Researcher: The binder covers a helical surface of a Vibrio DUF732 domain-containing protein, where small and hydrophobic residues lie between a few charged and aromatic ones.

The target sequence is: MKKSVTFRLIALALTLFTGTQAMALTVNPPPTTETFIQQARCGGYAAFLAKEANIPQYQDRMFKHIEQAAMTTLALNPDLTEGEAVVTAASEAARQLGWEQANAFHSGNMQTHQKMIMSQYIEQCS

The starting design, an 87-residue minibinder, is: MSEIEKKIQEVYNLFQKVVKEAYEKIDEKLIALWTEVGAVLINLRNSEYLLKDKSDELSEEEKKEYREFNKELLEEFKKLKEIYKKI

Modeller: The structures and binding effects we discuss all come from computation, not measurement. Each variant is compared with the parent sequence, the best design so far, and only an improvement is carried forward.

Researcher: Binder Glu76, on helix 3, forms a salt bridge with target Lys51. Does E76A compromise binding relative to the parent sequence?

Modeller: Yes, predicted binding is weaker. Alanine has no lasting contact with the target, so the lost charge pair is the likely cost.

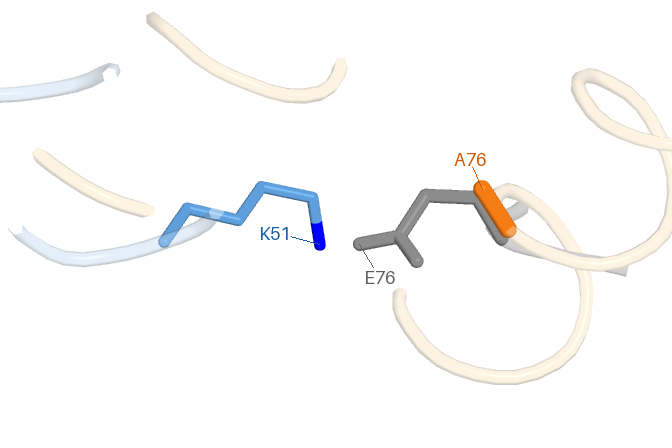
E76A beside target Lys51, with the old side chain gray, the new one orange and target residues blue. Throughout, dashed lines are the polar contacts of just the one model drawn; the text counts only contacts that most of the models share.

Researcher: Binder Tyr66, also on helix 3, rests against target His106. Would binding be better or worse after Y66K?

Modeller: Neither, it is expected to be similar. Lysine hydrogen-bonds to that histidine, which may compensate for the ring's packing. The binder keeps Tyr66.

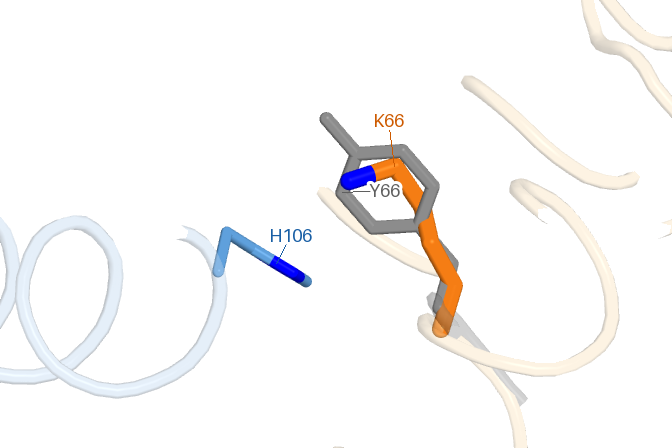
Y66K beside target His106.

Researcher: Returning to binder Glu76 and its bridge to target Lys51, should E76R be avoided?

Modeller: Yes, modelled binding drops. Arginine pairs with target Glu52 instead, and the binder shifts position. Together with the alanine result, this suggests that the pairing with Lys51 matters, and a different salt bridge does not replace it.

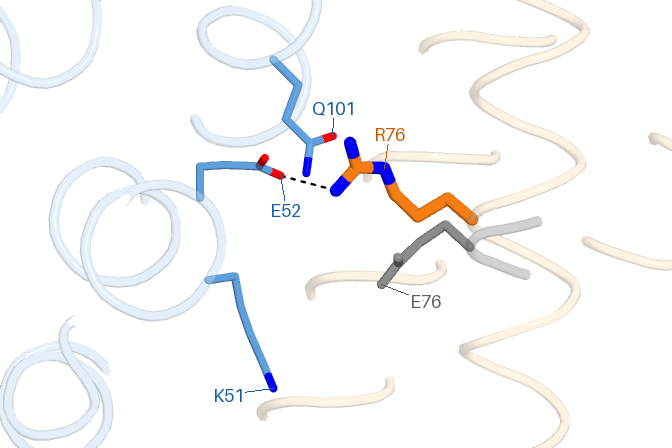
E76R with target Lys51, Glu52 and Gln101.

Researcher: Glu65, on binder helix 3, only grazes target Phe105 and His106. What would you expect from E65S?

Modeller: Expect stronger binding, probably. Serine hydrogen-bonds to His106, and its short side chain seems to put a polar group where the longer glutamate cannot. E65S joins the parent sequence.

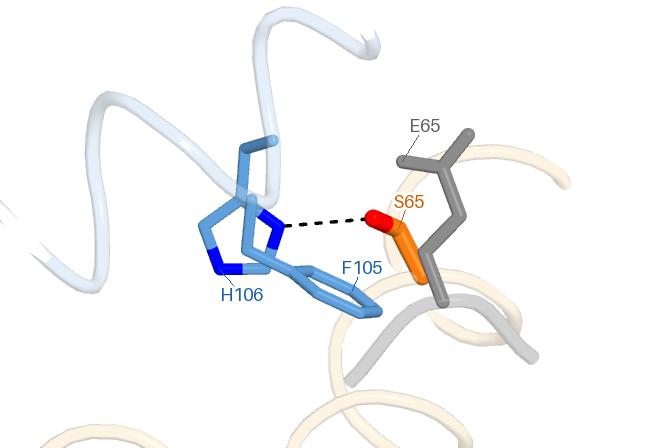
E65S with target Phe105 and His106.

Researcher: Tyr23, on binder helix 1, lies across target Gly83, Glu84 and Val87. Does Y23A compromise binding?

Modeller: No, it's a predicted improvement, and it is carried forward. Alanine touches only Gly83, so the contacts alone don't explain the gain. Perhaps the bulky ring keeps the binder from settling against the target helix.

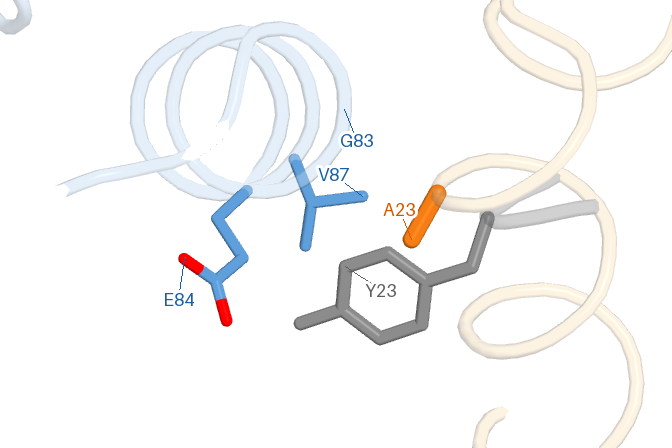
Y23A with target Gly83, Glu84 and Val87.

Researcher: Asn43, on binder helix 2, sits against target Gly98 and hydrogen-bonds to its backbone. Would the binder do better or worse after N43F?

Modeller: Far worse, by prediction. No reliable bound arrangement emerges. Glycine lets a neighbour come close to the backbone, and phenylalanine probably crowds that spot while giving up the hydrogen bond.

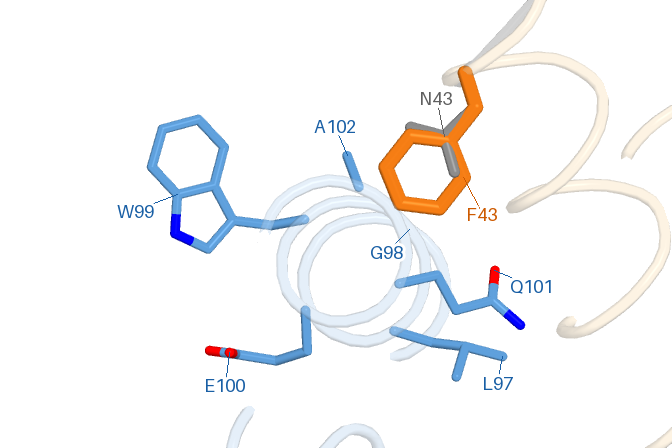
N43F laid onto the parent's pose, with target Leu97 through Ala102.

Researcher: One turn away, binder Ala39 touches target Leu97. Should A39Q be avoided?

Modeller: Yes, computed binding falls sharply. Glutamine still touches Leu97 and adds a hydrogen bond to target Gln101, but binder Thr35 loses contact with target Ala93. The longer side chain may wedge the helices apart, costing more than the new bond returns.

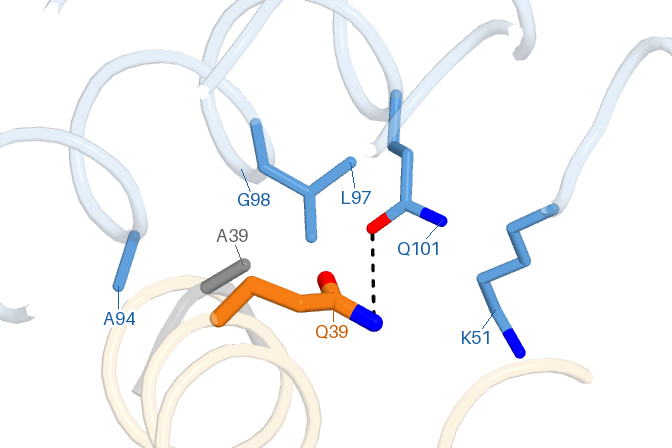
A39Q with target Ala94, Leu97, Gly98 and Gln101.

Researcher: Ile26, in a binder loop, contacts target Glu82 and Gly83. What would you expect if I26M were tested against the target?

Modeller: Expect roughly unchanged binding. Methionine reaches the same residues, so either hydrophobic shape seems to serve here. Ile26 stays in the binder.

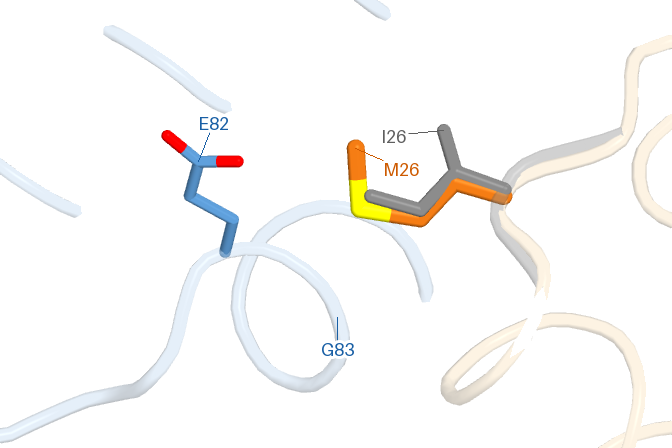
I26M with target Glu82 and Gly83, the old binder laid onto the new pose.

Researcher: Binder Ser65 now hydrogen-bonds to target His106. Does S65H compromise binding?

Modeller: Yes, the prediction says it does. Histidine leans on target Phe105 without that bond, and binder Glu68 loses its own contact with Phe105. The larger side chain apparently trades a well-placed bond for less useful packing.

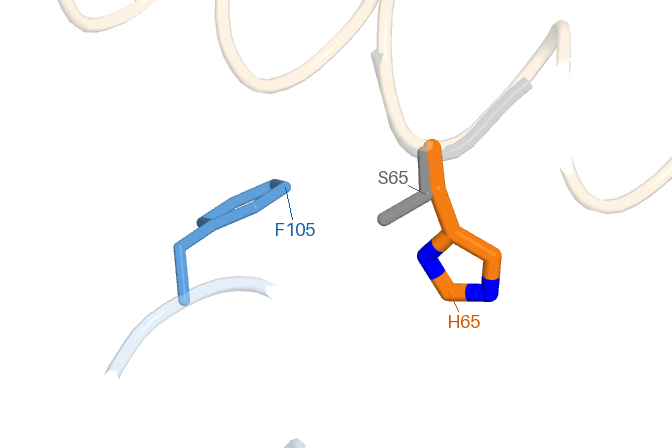
S65H beside target Phe105, the old binder laid onto the new pose.

Researcher: Glu36, on binder helix 2, also forms a salt bridge with target Lys51. Is binding better or worse after E36D?

Modeller: Neither, it is modelled as similar. The shorter aspartate keeps the bridge, although the binder shifts, separating its Ala23 from target Gly83 and its Thr35 from target Ala93. The preserved charge may be enough. The parent sequence retains glutamate.

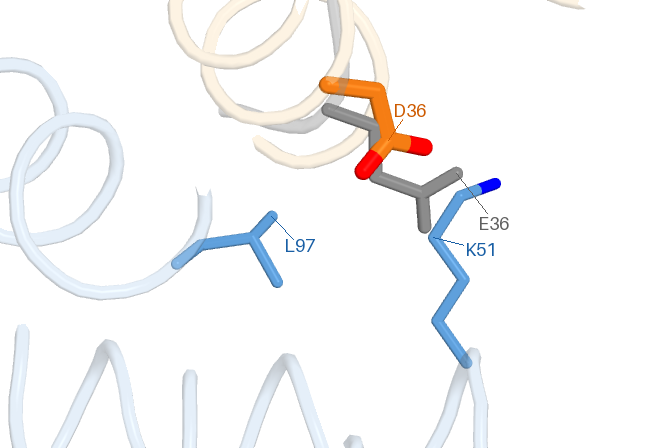
E36D with target Lys51 and Leu97.

Researcher: Back at binder Ser65, with its hydrogen bond to target His106, should S65L be avoided?

Modeller: Yes, predicted binding drops. Leucine lies against target Phe105, but its side chain cannot hydrogen-bond. As with histidine, touching that ring seems a poor substitute for serine's bond.

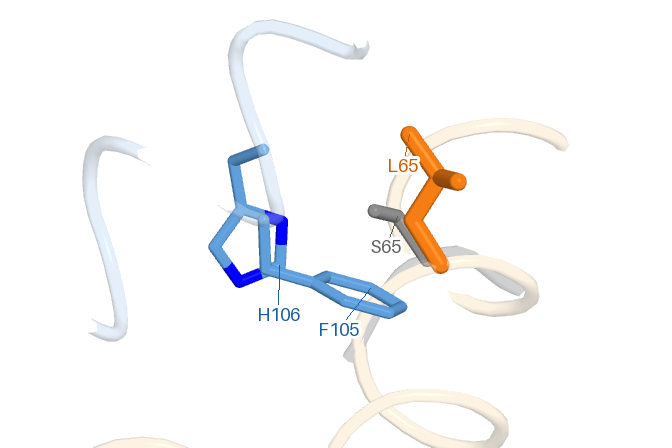
S65L with target Phe105 and His106.

Researcher: Phe69, on binder helix 3, nestles among target Gln101, Ala102, Phe105 and His106. What would you expect from the mutation F69Y?

Modeller: Expect weaker binding, likely. Tyrosine gains a hydrogen bond to the Ala102 backbone but no longer touches Gln101, and binder Glu68 comes away from target Phe105. Accommodating the hydroxyl may disturb a good fit.

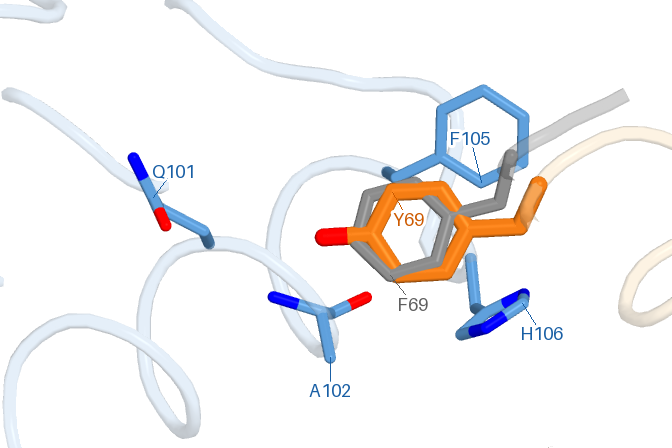
F69Y with target Gln101, Ala102, Phe105 and His106.

Researcher: Thr35, on binder helix 2, meets target Ala93 and Ala94. Does T35I compromise binding?

Modeller: No, computed binding improves. Isoleucine keeps those contacts and also reaches target Met62 and Ala90, plausibly filling a nonpolar hollow that suits threonine's hydroxyl poorly. Binder Glu28 is also no longer close to target Asp60, which may ease repulsion. T35I enters the parent sequence.

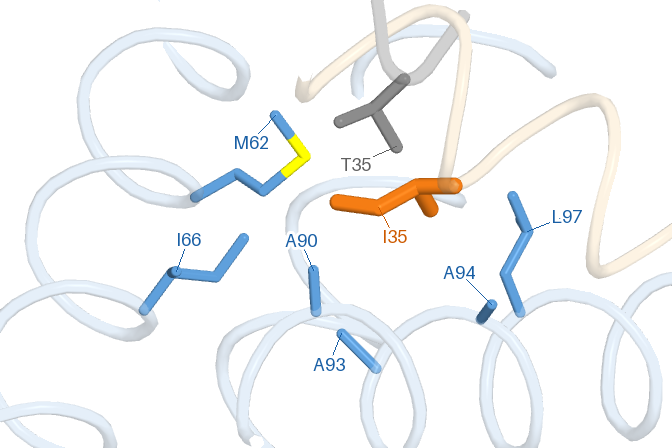
T35I with target Met62, Ala90, Ala93 and Ala94.

Researcher: Glu72, on binder helix 3, rests on target Phe105. Would binding be better or worse after E72M?

Modeller: Neither, the prediction is about the same. Methionine meets the same ring, suggesting that this contact does not depend on charge. The mutation is not kept.

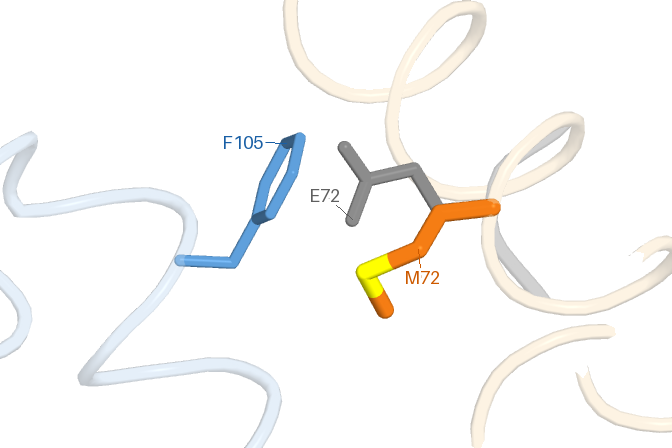
E72M beside target Phe105.

Researcher: Binder Ile35 now contacts target Met62, Ala90, Ala93 and Ala94. Should I35K be avoided?

Modeller: Yes, predicted binding drops steeply, and the binder cannot be placed with confidence. Lysine would probably bury a charge among nonpolar residues, paying to shed its water with no partner to compensate.

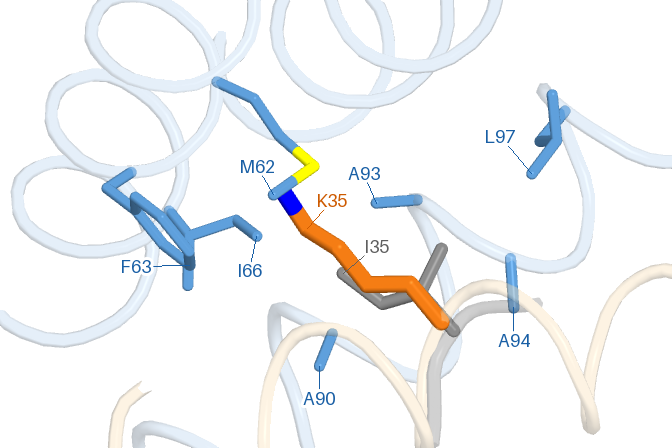
I35K laid onto the parent's pose, with target Met62, Phe63, Ala90, Ala93 and Ala94.

Researcher: Binder Ala39 still sits against target Leu97. What would you expect from A39L?

Modeller: Expect much weaker binding, with no dependable model of the complex. Since polar glutamine and nonpolar leucine both fare badly, size is the likely problem: there seems to be little room beyond a methyl group.

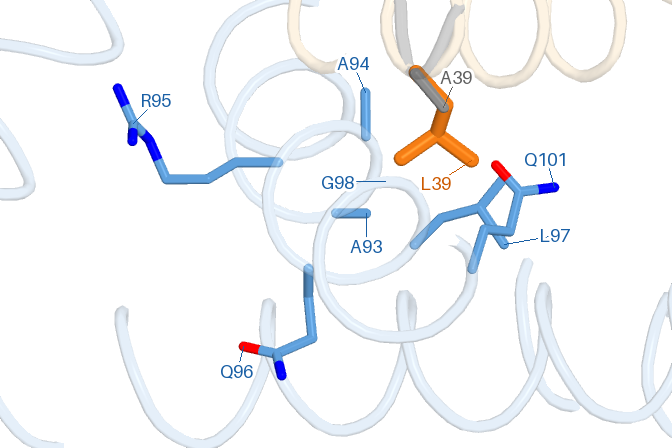
A39L laid onto the parent's pose, with target Ala94, Leu97, Gly98 and Gln101.

Researcher: In the current parent sequence, binder Phe69 touches target Ala102, Phe105 and His106. Does F69L compromise binding?

Modeller: Yes, modelled binding suffers. Leucine keeps the aromatic neighbours but loses Ala102. Taken with tyrosine, this suggests a site that suits the reach of a plain phenyl ring.

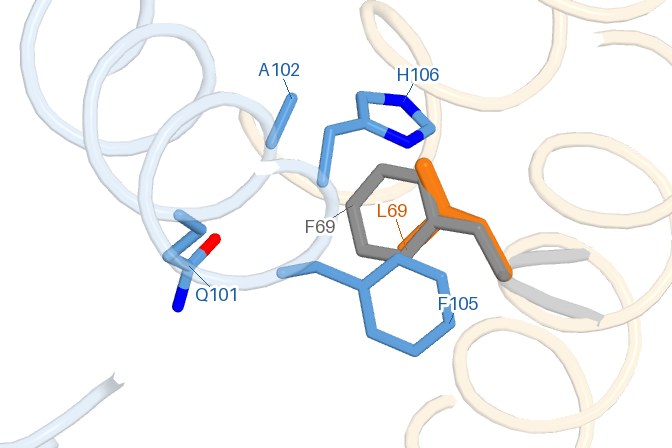
F69L with target Gln101, Ala102, Phe105 and His106.

Researcher: Next door, binder Glu68 lies against target Phe105. Would the binder do better or worse after E68K?

Modeller: Neither, similar binding is predicted. Lysine also touches Phe105, while binder Ala23 loses contact with target Gly83. The sign of the charge seems unimportant here, and the parent sequence is unchanged.

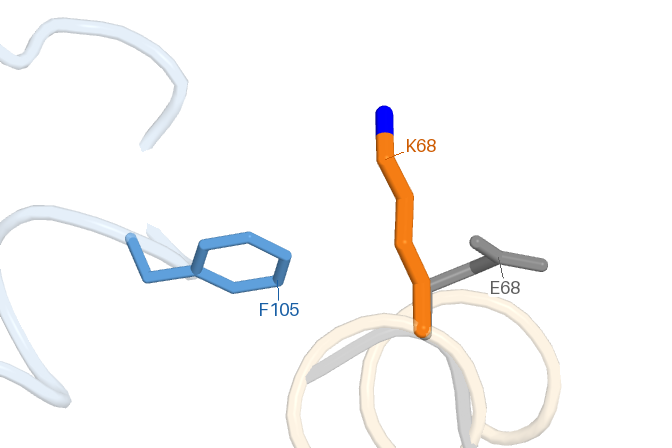
E68K beside target Phe105.

Researcher: Binder Ala23 touches target Gly83 in the parent sequence. Should A23H be avoided?

Modeller: Yes, computed binding drops. Histidine contacts target Glu84 and Val87, as tyrosine does, and leaves Gly83. Both rings trail alanine, which points to a preference for a small residue.

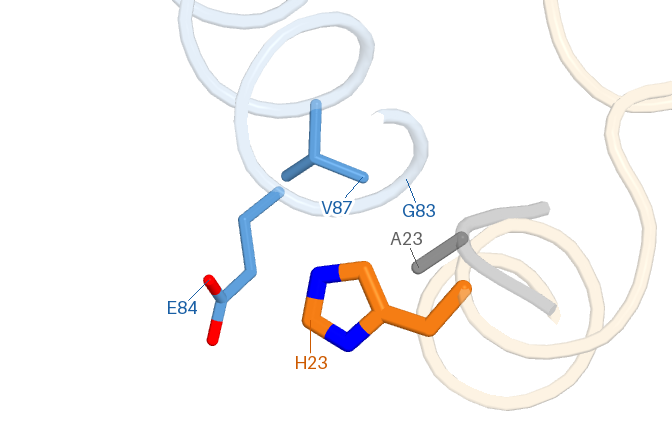
A23H with target Gly83, Glu84 and Val87.

Researcher: Which design comes out best overall?

Modeller: The one carrying Y23A/T35I/E65S. It is predicted to bind far better than the starting design, with a confidently modelled interface.

Its sequence is: MSEIEKKIQEVYNLFQKVVKEAAEKIDEKLIALWIEVGAVLINLRNSEYLLKDKSDELSEEEKKSYREFNKELLEEFKKLKEIYKKI

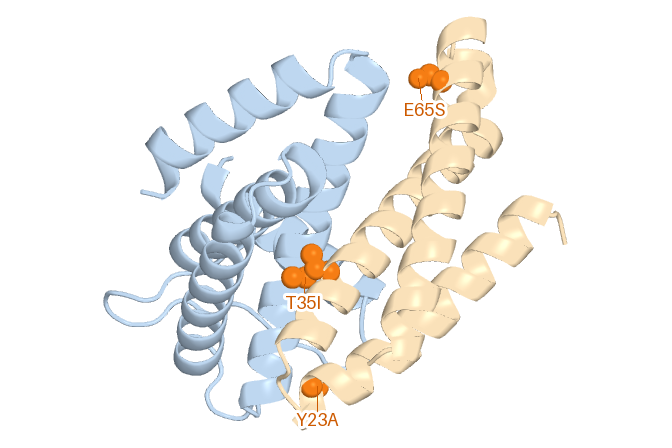
The final complex, target pale blue and binder pale orange, with the Y23A/T35I/E65S side chains as orange spheres.

Researcher: So what does this target want from a binder?

Modeller: The predictions favor a close fit along binder helix 2: hydrophobic Ile35 against target Met62 and the nearby alanines, tiny Ala39 against target Leu97, and Asn43 bonded to the backbone of target Gly98. On helix 3, they favor Ser65 bonded to target His106 and Phe69 among target Ala102, Phe105 and His106. Target Lys51 is best met by binder Glu76, with either acidic residue at binder position 36, and binder position 23 does best when small.

Binder positions 26, 66, 68 and 72 each tolerate the one substitution considered. The largest predicted losses come from lysine at 35 and extra bulk at 39 or 43, so avoid those first. The predictions also argue against rings at 23, larger residues at 65, tyrosine or leucine at 69, and removing the negative charge at 76.